The starting design was a 122-residue nanobody directed at the PspA-associated protein PspAA from Aciditerrimonas ferrireducens.

Target: MIVRILGEGPYEVPDEEDRALGELDGQLEAAIEAGDQTRLDEVLGALLERVRAQGRALPADDLRPSDLVLPHEGSTVAELRALLAEGATPSGLATEP

Starting nanobody: QVQLQESGGGLVQAGDSLRLSCTTSGSSFSFLNMGWFRQAPGEEREFGASIGVFGFTDYADSVKGRFTISRDNAKNTVYLQMNSLKAEDTAVYYCAARPPSSGDRRTGYQYWGQGTQVTVSS

Computed backbone of the complex, before any changes:
């Protein structure tokens, strides 16, 4: 699978990691929902460390679609909530039909 | 206030491929966990596949390796690519959505499409 870390780049991660990455992704979503910055920092750090350790860094010009796009270290609950809500922002909807 | 519309269903032969689409209208596609469910005649609706807000996927064992879920946030669309179709895949396929949450990703779907028929003849 191709995992992209924003601000860092793409990694090729063995498919055997799907279960471990899925568990960390669920914990990440839960930490954002709970507004728990400390837990977010822990889970995101563990998730990114695992991608870097188990994956192979790809060239920056590798344009293959990513299967997973992860935020950078230091992302805040507020930033991620805003990013996740971006597709539904009231100000952005004026471009429909 | 999320509305979901499936398309791409039809009649195909065993071994064929088919791609379903589901578009959202009204709001928040990028903020939703998206899924595909199916229901064969006389059976309960069952989980097929899901995709999270960061792109993590989950598949039922019966479709893993043959079906691929994907999302295109720019088009407010989720896809189900179905390869190596079997007669057992004959069902109405429903697009579904839920907000992000911890726990079981196969439950808690609050928004549903009307369904699209897929029929696989042998």
């Amino acid at each position: 699978m191709i995992v992209r870390i924003l601000g860092e780049g793409p990694y090729e991660v063995p498919d055997e990691e799907d279960r471990a990455l899925g568990e960390l992704d669920g914990q990440l979503e839960a930490a954002i929902e709970a507004g728990d910055q400390t837990r977010l920092d822990e889970v995101l750090g563990a998730l990114l460390e695992r991608v870097r350790a188990q994956g192979r860094a790809l060239p920056a010009d590798d344009l293959r679609p990513s299967d997973l796009v992860l935020p950078h270290e230091g992302s805040t609950v507020a930033e991620l909530r805003a990013l996740l809500a971006e597709g539904a922002t009231p100000s952005g909807l004026a471009t429909e039909p | 206030q999320v509305q979901l519309q499936e398309s791409g269903g039809g009649l195909v032969q065993a071994g064929d491929s088919l791609r379903l689409s589901c578009t959202t209208s009204g709001s928040s596609f990028s903020f939703l966990n998206m899924g595909w469910f199916r229901q064969a005649p006389g059976e309960e609706r069952e989980f097929g596949a899901s995709i999270g807000v960061f792109g993590f996927t989950d598949y039922a064992d019966s479709v893993k390796g043959r079906f691929t879920i994907s999302r295109d946030n720019a088009k407010n669309t989720v896809y189900l690519q179905m390869n190596s179709l079997k007669a057992e895949d004959t069902a109405v396929y429903y697009c579904a959505a839920r907000p992000p949450s911890s726990g079981d990703r196969r439950t808690g779907y609050q928004y549903w499409g009307q369904g699209t028929q897929v029929t696989v003849s042998s």

Numbering runs sequentially along each chain, without an antibody scheme. The nanobody sat against a largely helical face of the target. In CDR2, Phe54 nestled among the target's Leu28, Glu29, Ile32, Pro71 and Leu84 and made a backbone hydrogen bond to its Val69, with Val53 and Phe56 on either side. Phe31 in CDR1 touched target Leu84, while Arg105 in CDR3 formed salt bridges with target Asp25 and Glu29.

All structures and binding effects described here were computed, and none was measured. Each variant was compared with its parent, the best design up to that point.

## F56N and R105N

This variant put asparagine in place of both Phe56, which lay against target Asp18, Leu21, Gly22 and Asp25, and the salt-bridging Arg105. Computed binding went down sharply, and the parent stayed. No reliable pose emerged. Losing either the ring or the charge could have been responsible.

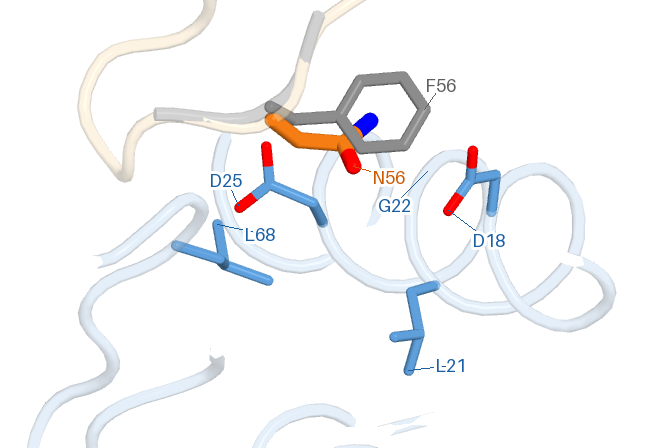
F56N near target Asp18, Leu21, Gly22 and Asp25, with the old side chain gray, the new one orange and target residues blue. Only one of the repeated predictions is pictured each time, with dashes for its possible hydrogen bonds; the text follows the consensus of the predictions, so the two can differ.

## S28D

Ser28 in CDR1 had no consistent contact with the target. With aspartate there, predicted binding was essentially unchanged, and the mutation was dropped. The new side chain also found no steady partner, although framework Asn73 now touched target Gly87.

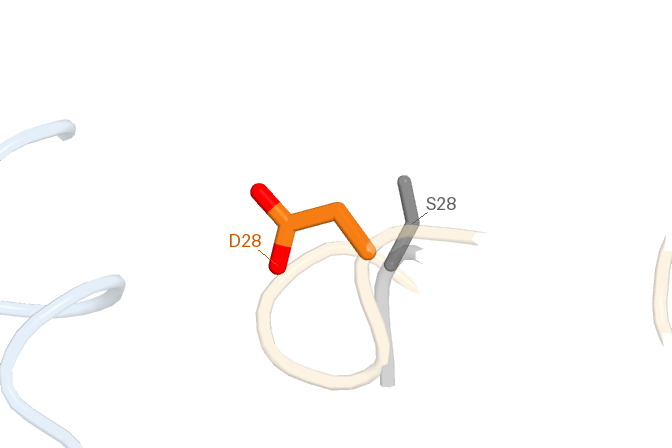
S28D, with the old binder overlaid on the new pose and no target residue near enough to draw.

## F54Y and G55R

Phe54, in its mostly hydrophobic pocket, became tyrosine, and Gly55, which grazed target Asp67 and Leu68, became arginine. The pair was predicted to destabilize the complex and was discarded. The variant could not be placed with confidence. The pocket may have disfavored a hydroxyl, or the loop may have needed glycine's flexibility.

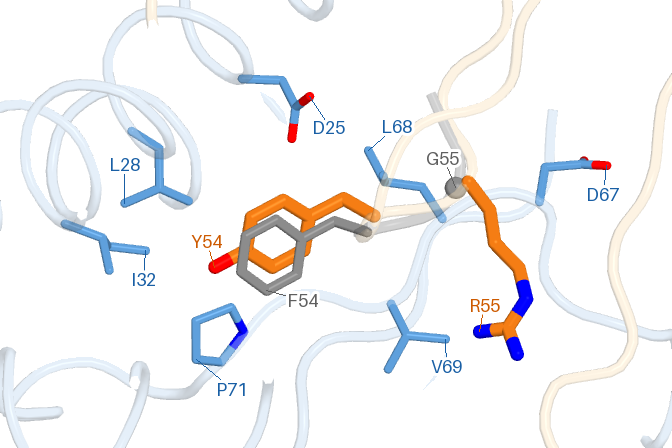
F54Y and G55R overlaid on the parent's pose, near target Leu28, Ile32, Asp67, Leu68 and Pro71.

## S101T

Ser101 in CDR3 only brushed target Glu33. Threonine made no real difference to computed binding, so serine remained. The new residue skimmed target Gly26 instead, exchanging one marginal contact for another.

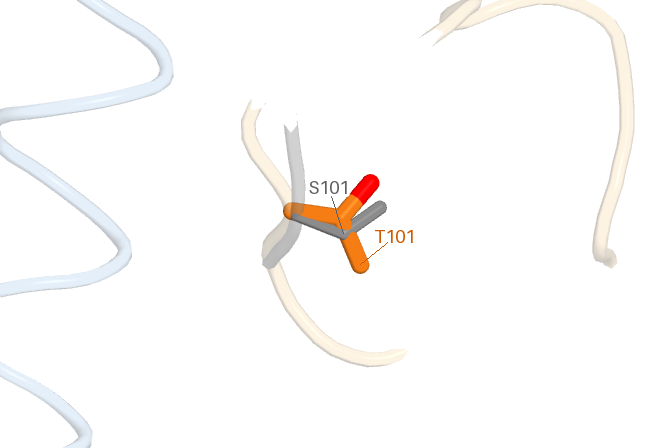
S101T, with the old binder overlaid on the new pose and no target residue within drawing range.

## S101A and S102K

Next, Ser101 became alanine, and Ser102, in faint contact with target Gly26 and Ala30, became lysine. Predicted binding stayed about level, and neither was kept. Ala101 grazed those same two target residues and Lys102 rested on Ala30, but its charge found no salt bridge.

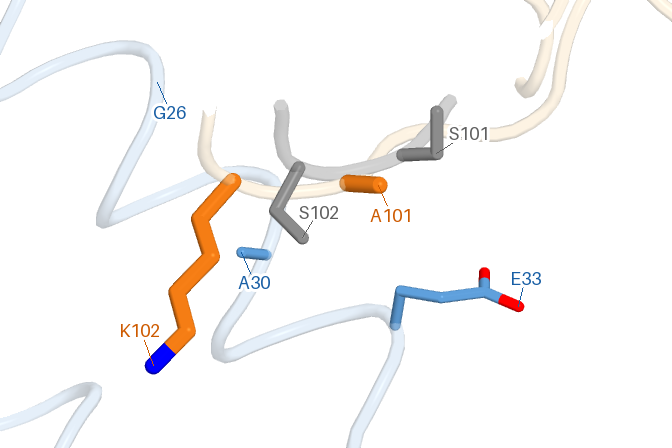
S101A and S102K beside target Gly26, Ala30 and Glu33.

## S101W

Tryptophan then replaced Ser101 at its light contact with target Glu33. This was a poorer predicted binder and was set aside. Its pose was uncertain. Since threonine and alanine had been tolerated, the position probably had room only for small residues.

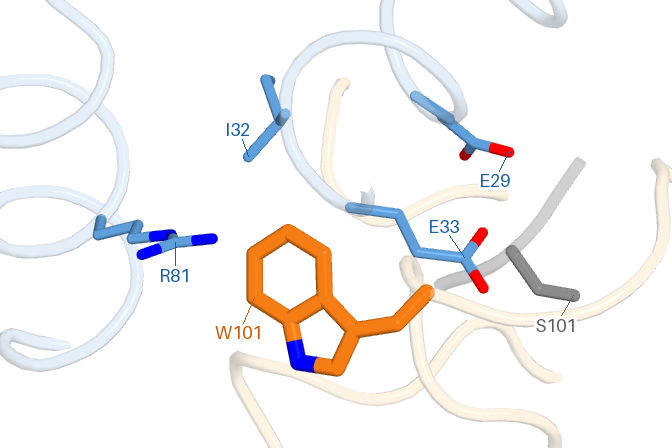
S101W near target Glu29, Ile32, Glu33 and Arg81.

## F31R and F56Y

Phe31, against target Leu84, became arginine, while Phe56, along the target helix from Asp18 to Asp25, became tyrosine. The result was a predicted gain, and this variant became the parent.

Arg31 formed a salt bridge with target Glu33 and also lay against target Arg81, despite their like charges. Tyr56 hydrogen-bonded to both the side chain and backbone of target Asp18 while still covering Gly22. Elsewhere, Ser102 picked up target Gln27 and Arg105 lost its bridge to target Glu29. Both mutations supplied partners for acidic groups, a plausible source of the gain, but neither was tested alone.

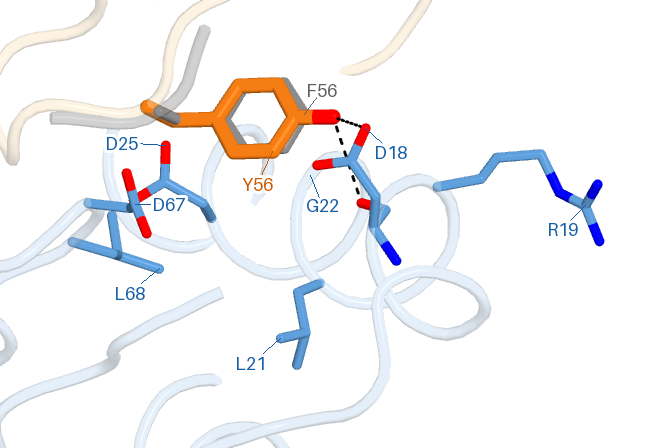
F56Y near target Asp18, Arg19, Leu21, Gly22 and Asp25.

## G52K

Gly52 in CDR2, which lightly touched target Glu29, was changed to lysine. Predicted binding was greatly reduced, and glycine stayed. No dependable pose was found. A positive charge might seem to suit this acidic surface, but there was probably no space for a long side chain.

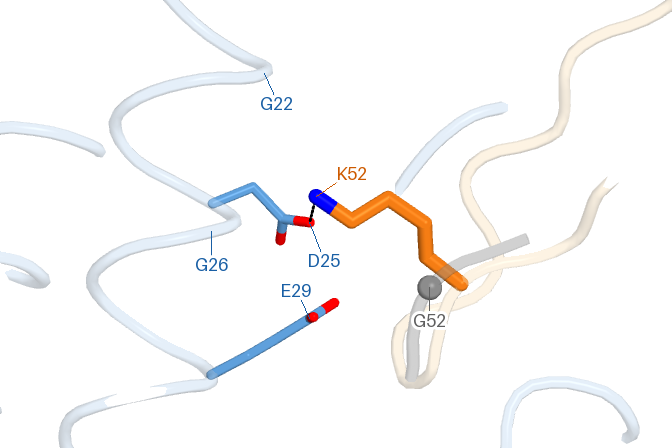
G52K facing target Gly22, Asp25, Gly26 and Glu29.

## F54H

Histidine took the place of Phe54, which contacted target Leu28, Glu29, Ile32 and Pro71. It was predicted to destabilize the complex severely and was not retained. The docking became uncertain, suggesting that a smaller, polar ring was a poor match for these largely nonpolar surroundings.

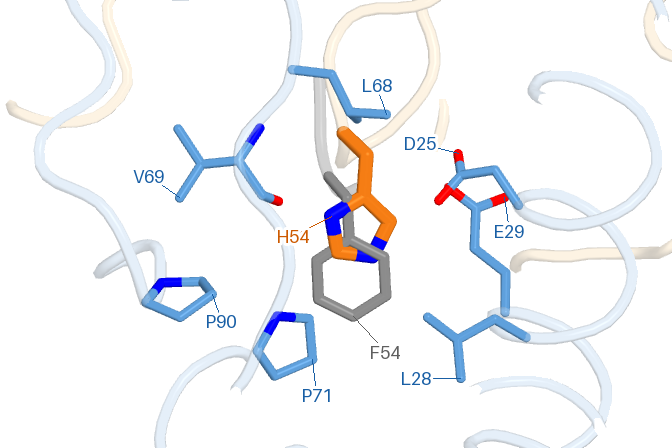
F54H among target Leu28, Glu29, Val69 and Pro71.

## Y56N and S102P

Tyr56, hydrogen-bonded to target Asp18, became asparagine, and Ser102, against target Gln27, became proline. A large predicted loss followed, leaving the parent in place. The variant had no trustworthy pose. Both variants carrying Asn56 had fared badly, hinting that the ring mattered, though each had a second mutation and proline could have distorted CDR3.

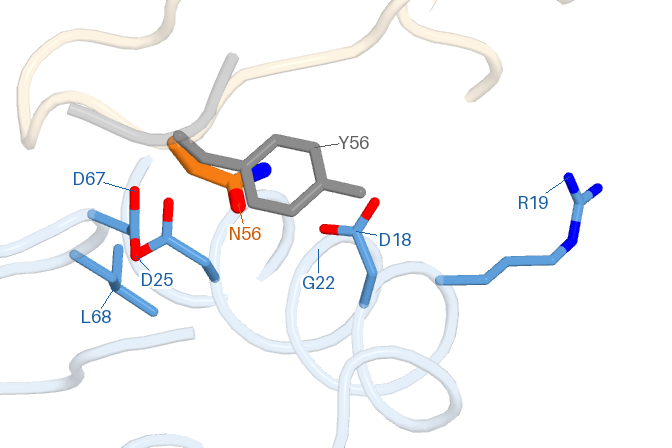
Y56N near target Asp18, Arg19, Gly22 and Asp25.

## P99S

Pro99 in CDR3 made no lasting target contact. With serine there, computed binding went up, and the mutation was carried forward. Ser99 made only a glancing contact with target Glu33, too little to explain the gain. Removing the proline may have let the loop settle more comfortably.

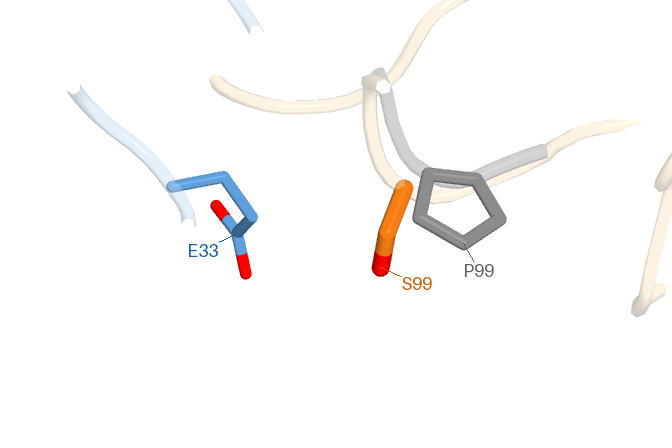
P99S beside target Glu33.

## R105Y

Arg105, which held a salt bridge to target Asp25 and a hydrogen bond to the backbone of target Gly22, was swapped for tyrosine. This made a much poorer predicted binder, so arginine stayed. Tyr105 hydrogen-bonded to target Asp25 and the Gly26 backbone, while Ser102 lost target Gln27. Neutral hydrogen bonds apparently could not replace the charge pair, consistent with the earlier variant carrying Asn105.

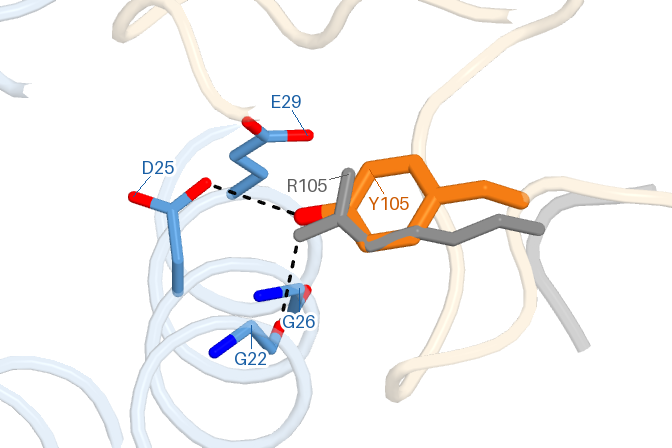
R105Y near target Gly22, Asp25, Gly26 and Glu29.

## V53L

Val53 lay against target Glu29 and hydrogen-bonded to it through its own backbone. Leucine was predicted to stabilize the complex greatly, giving a new parent.

Leu53 preserved the Glu29 contacts and also reached target Leu84. Phe54 regained its contact with that leucine, and Asn73 took over from Ser30 in hydrogen-bonding to its backbone, while Arg31 lost touch with it. The longer side chain probably completed a hydrophobic cluster around Leu84.

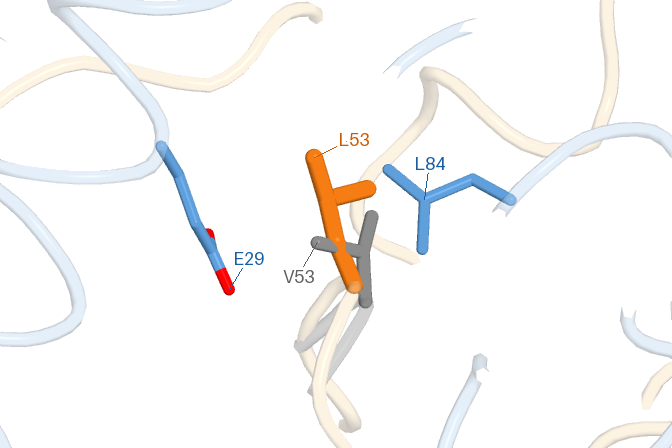
V53L with target Glu29 and Leu84.

## F54V

Phe54 now touched target Leu28, Glu29, Ile32, Leu70, Pro71, Leu84 and Leu93. When it became valine, computed binding fell steeply, and the change was rejected.

Val54 retained only Leu93 from that pocket, and its backbone bonded to target Glu29 instead of Val69. Arg105 regained target Glu29, while Arg31 lost target Arg81. Taken with the histidine and tyrosine variants, this suggested that the pocket needed a ring both large and nonpolar.

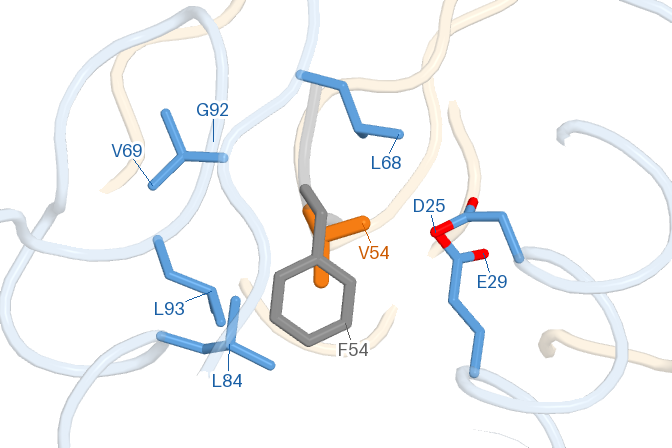
F54V near target Glu29, Val69, Leu84 and Leu93.

## P100W

Pro100 in CDR3, resting against target Glu29 and Glu33, became tryptophan. Predicted binding was heavily reduced, so proline remained. Trp100 touched target Glu29 and Ala30, and the whole pose shifted, probably because the bulky ring could not fit where proline had sat.

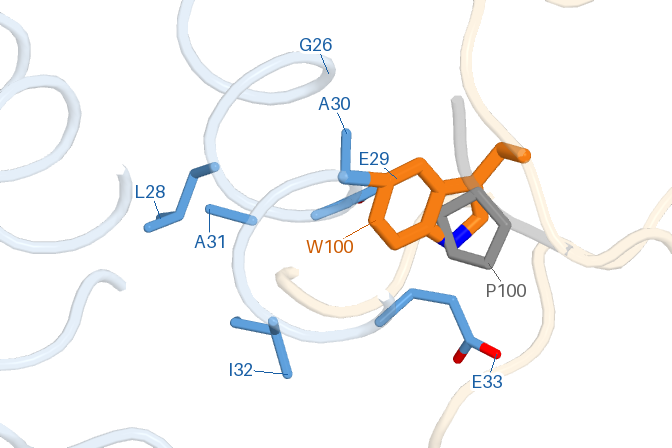
P100W along the target helix bearing Glu29, Ala30 and Glu33.

## L53I and P100A

Leu53, spanning target Glu29 and Leu84, became isoleucine, and Pro100, against target Glu29 and Glu33, became alanine. Together they brought a large predicted loss, and the parent was kept.

Both new residues still touched Glu29, but Ile53 missed Leu84 and Ala100 missed Glu33. Phe54 also lost Leu84, whose backbone hydrogen bond reverted from Asn73 to Ser30. This resembled the arrangement with valine, which, like isoleucine, branches close to the backbone. Shape therefore seemed important at position 53, although losing the proline may also have contributed.

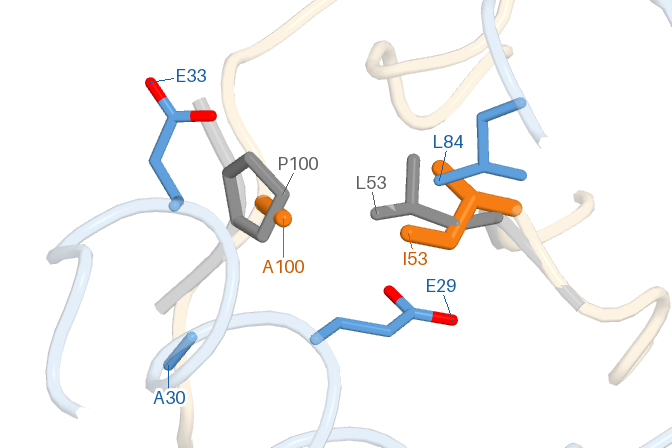
L53I and P100A near target Glu29, Ala30, Glu33 and Leu84.

## What the target wants

The best design carried F31R, V53L, F56Y and P99S. It was a far better predicted binder than the start, with a confidently modelled interface.

Final nanobody: QVQLQESGGGLVQAGDSLRLSCTTSGSSFSRLNMGWFRQAPGEEREFGASIGLFGYTDYADSVKGRFTISRDNAKNTVYLQMNSLKAEDTAVYYCAARSPSSGDRRTGYQYWGQGTQVTVSS

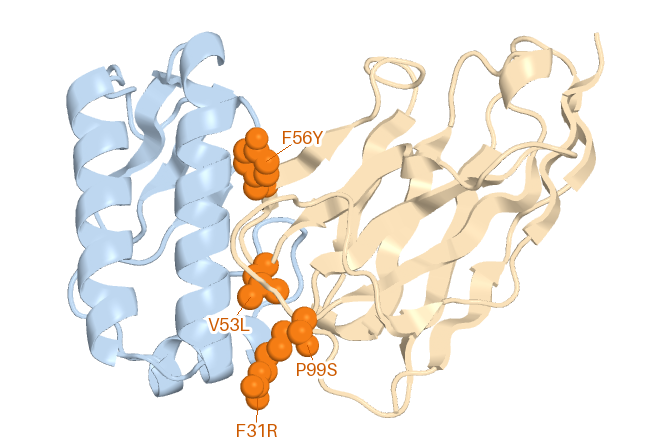
The final complex, with the target pale blue, the binder pale orange and side chains that differ from the start as orange spheres.

The predictions favor a hydrophobic center on the binder: phenylalanine at 54 to fill the pocket lined by target Leu28, Ile32, Leu70, Pro71 and Leu93, and leucine at 53 to reach target Leu84. Around it, they favor partners for the target's acids: Arg105 for Asp25, Asn33 for Glu29, and, supported only as a pair, Arg31 for Glu33 and Tyr56 for Asp18. In CDR3, they prefer serine at 99 and the compact proline at 100.

They argue against smaller or more polar residues at 54, against giving up the charge at 105, and against bulk at 52, 100 or 101. More tentatively, they also disfavor isoleucine at 53 and asparagine at 56.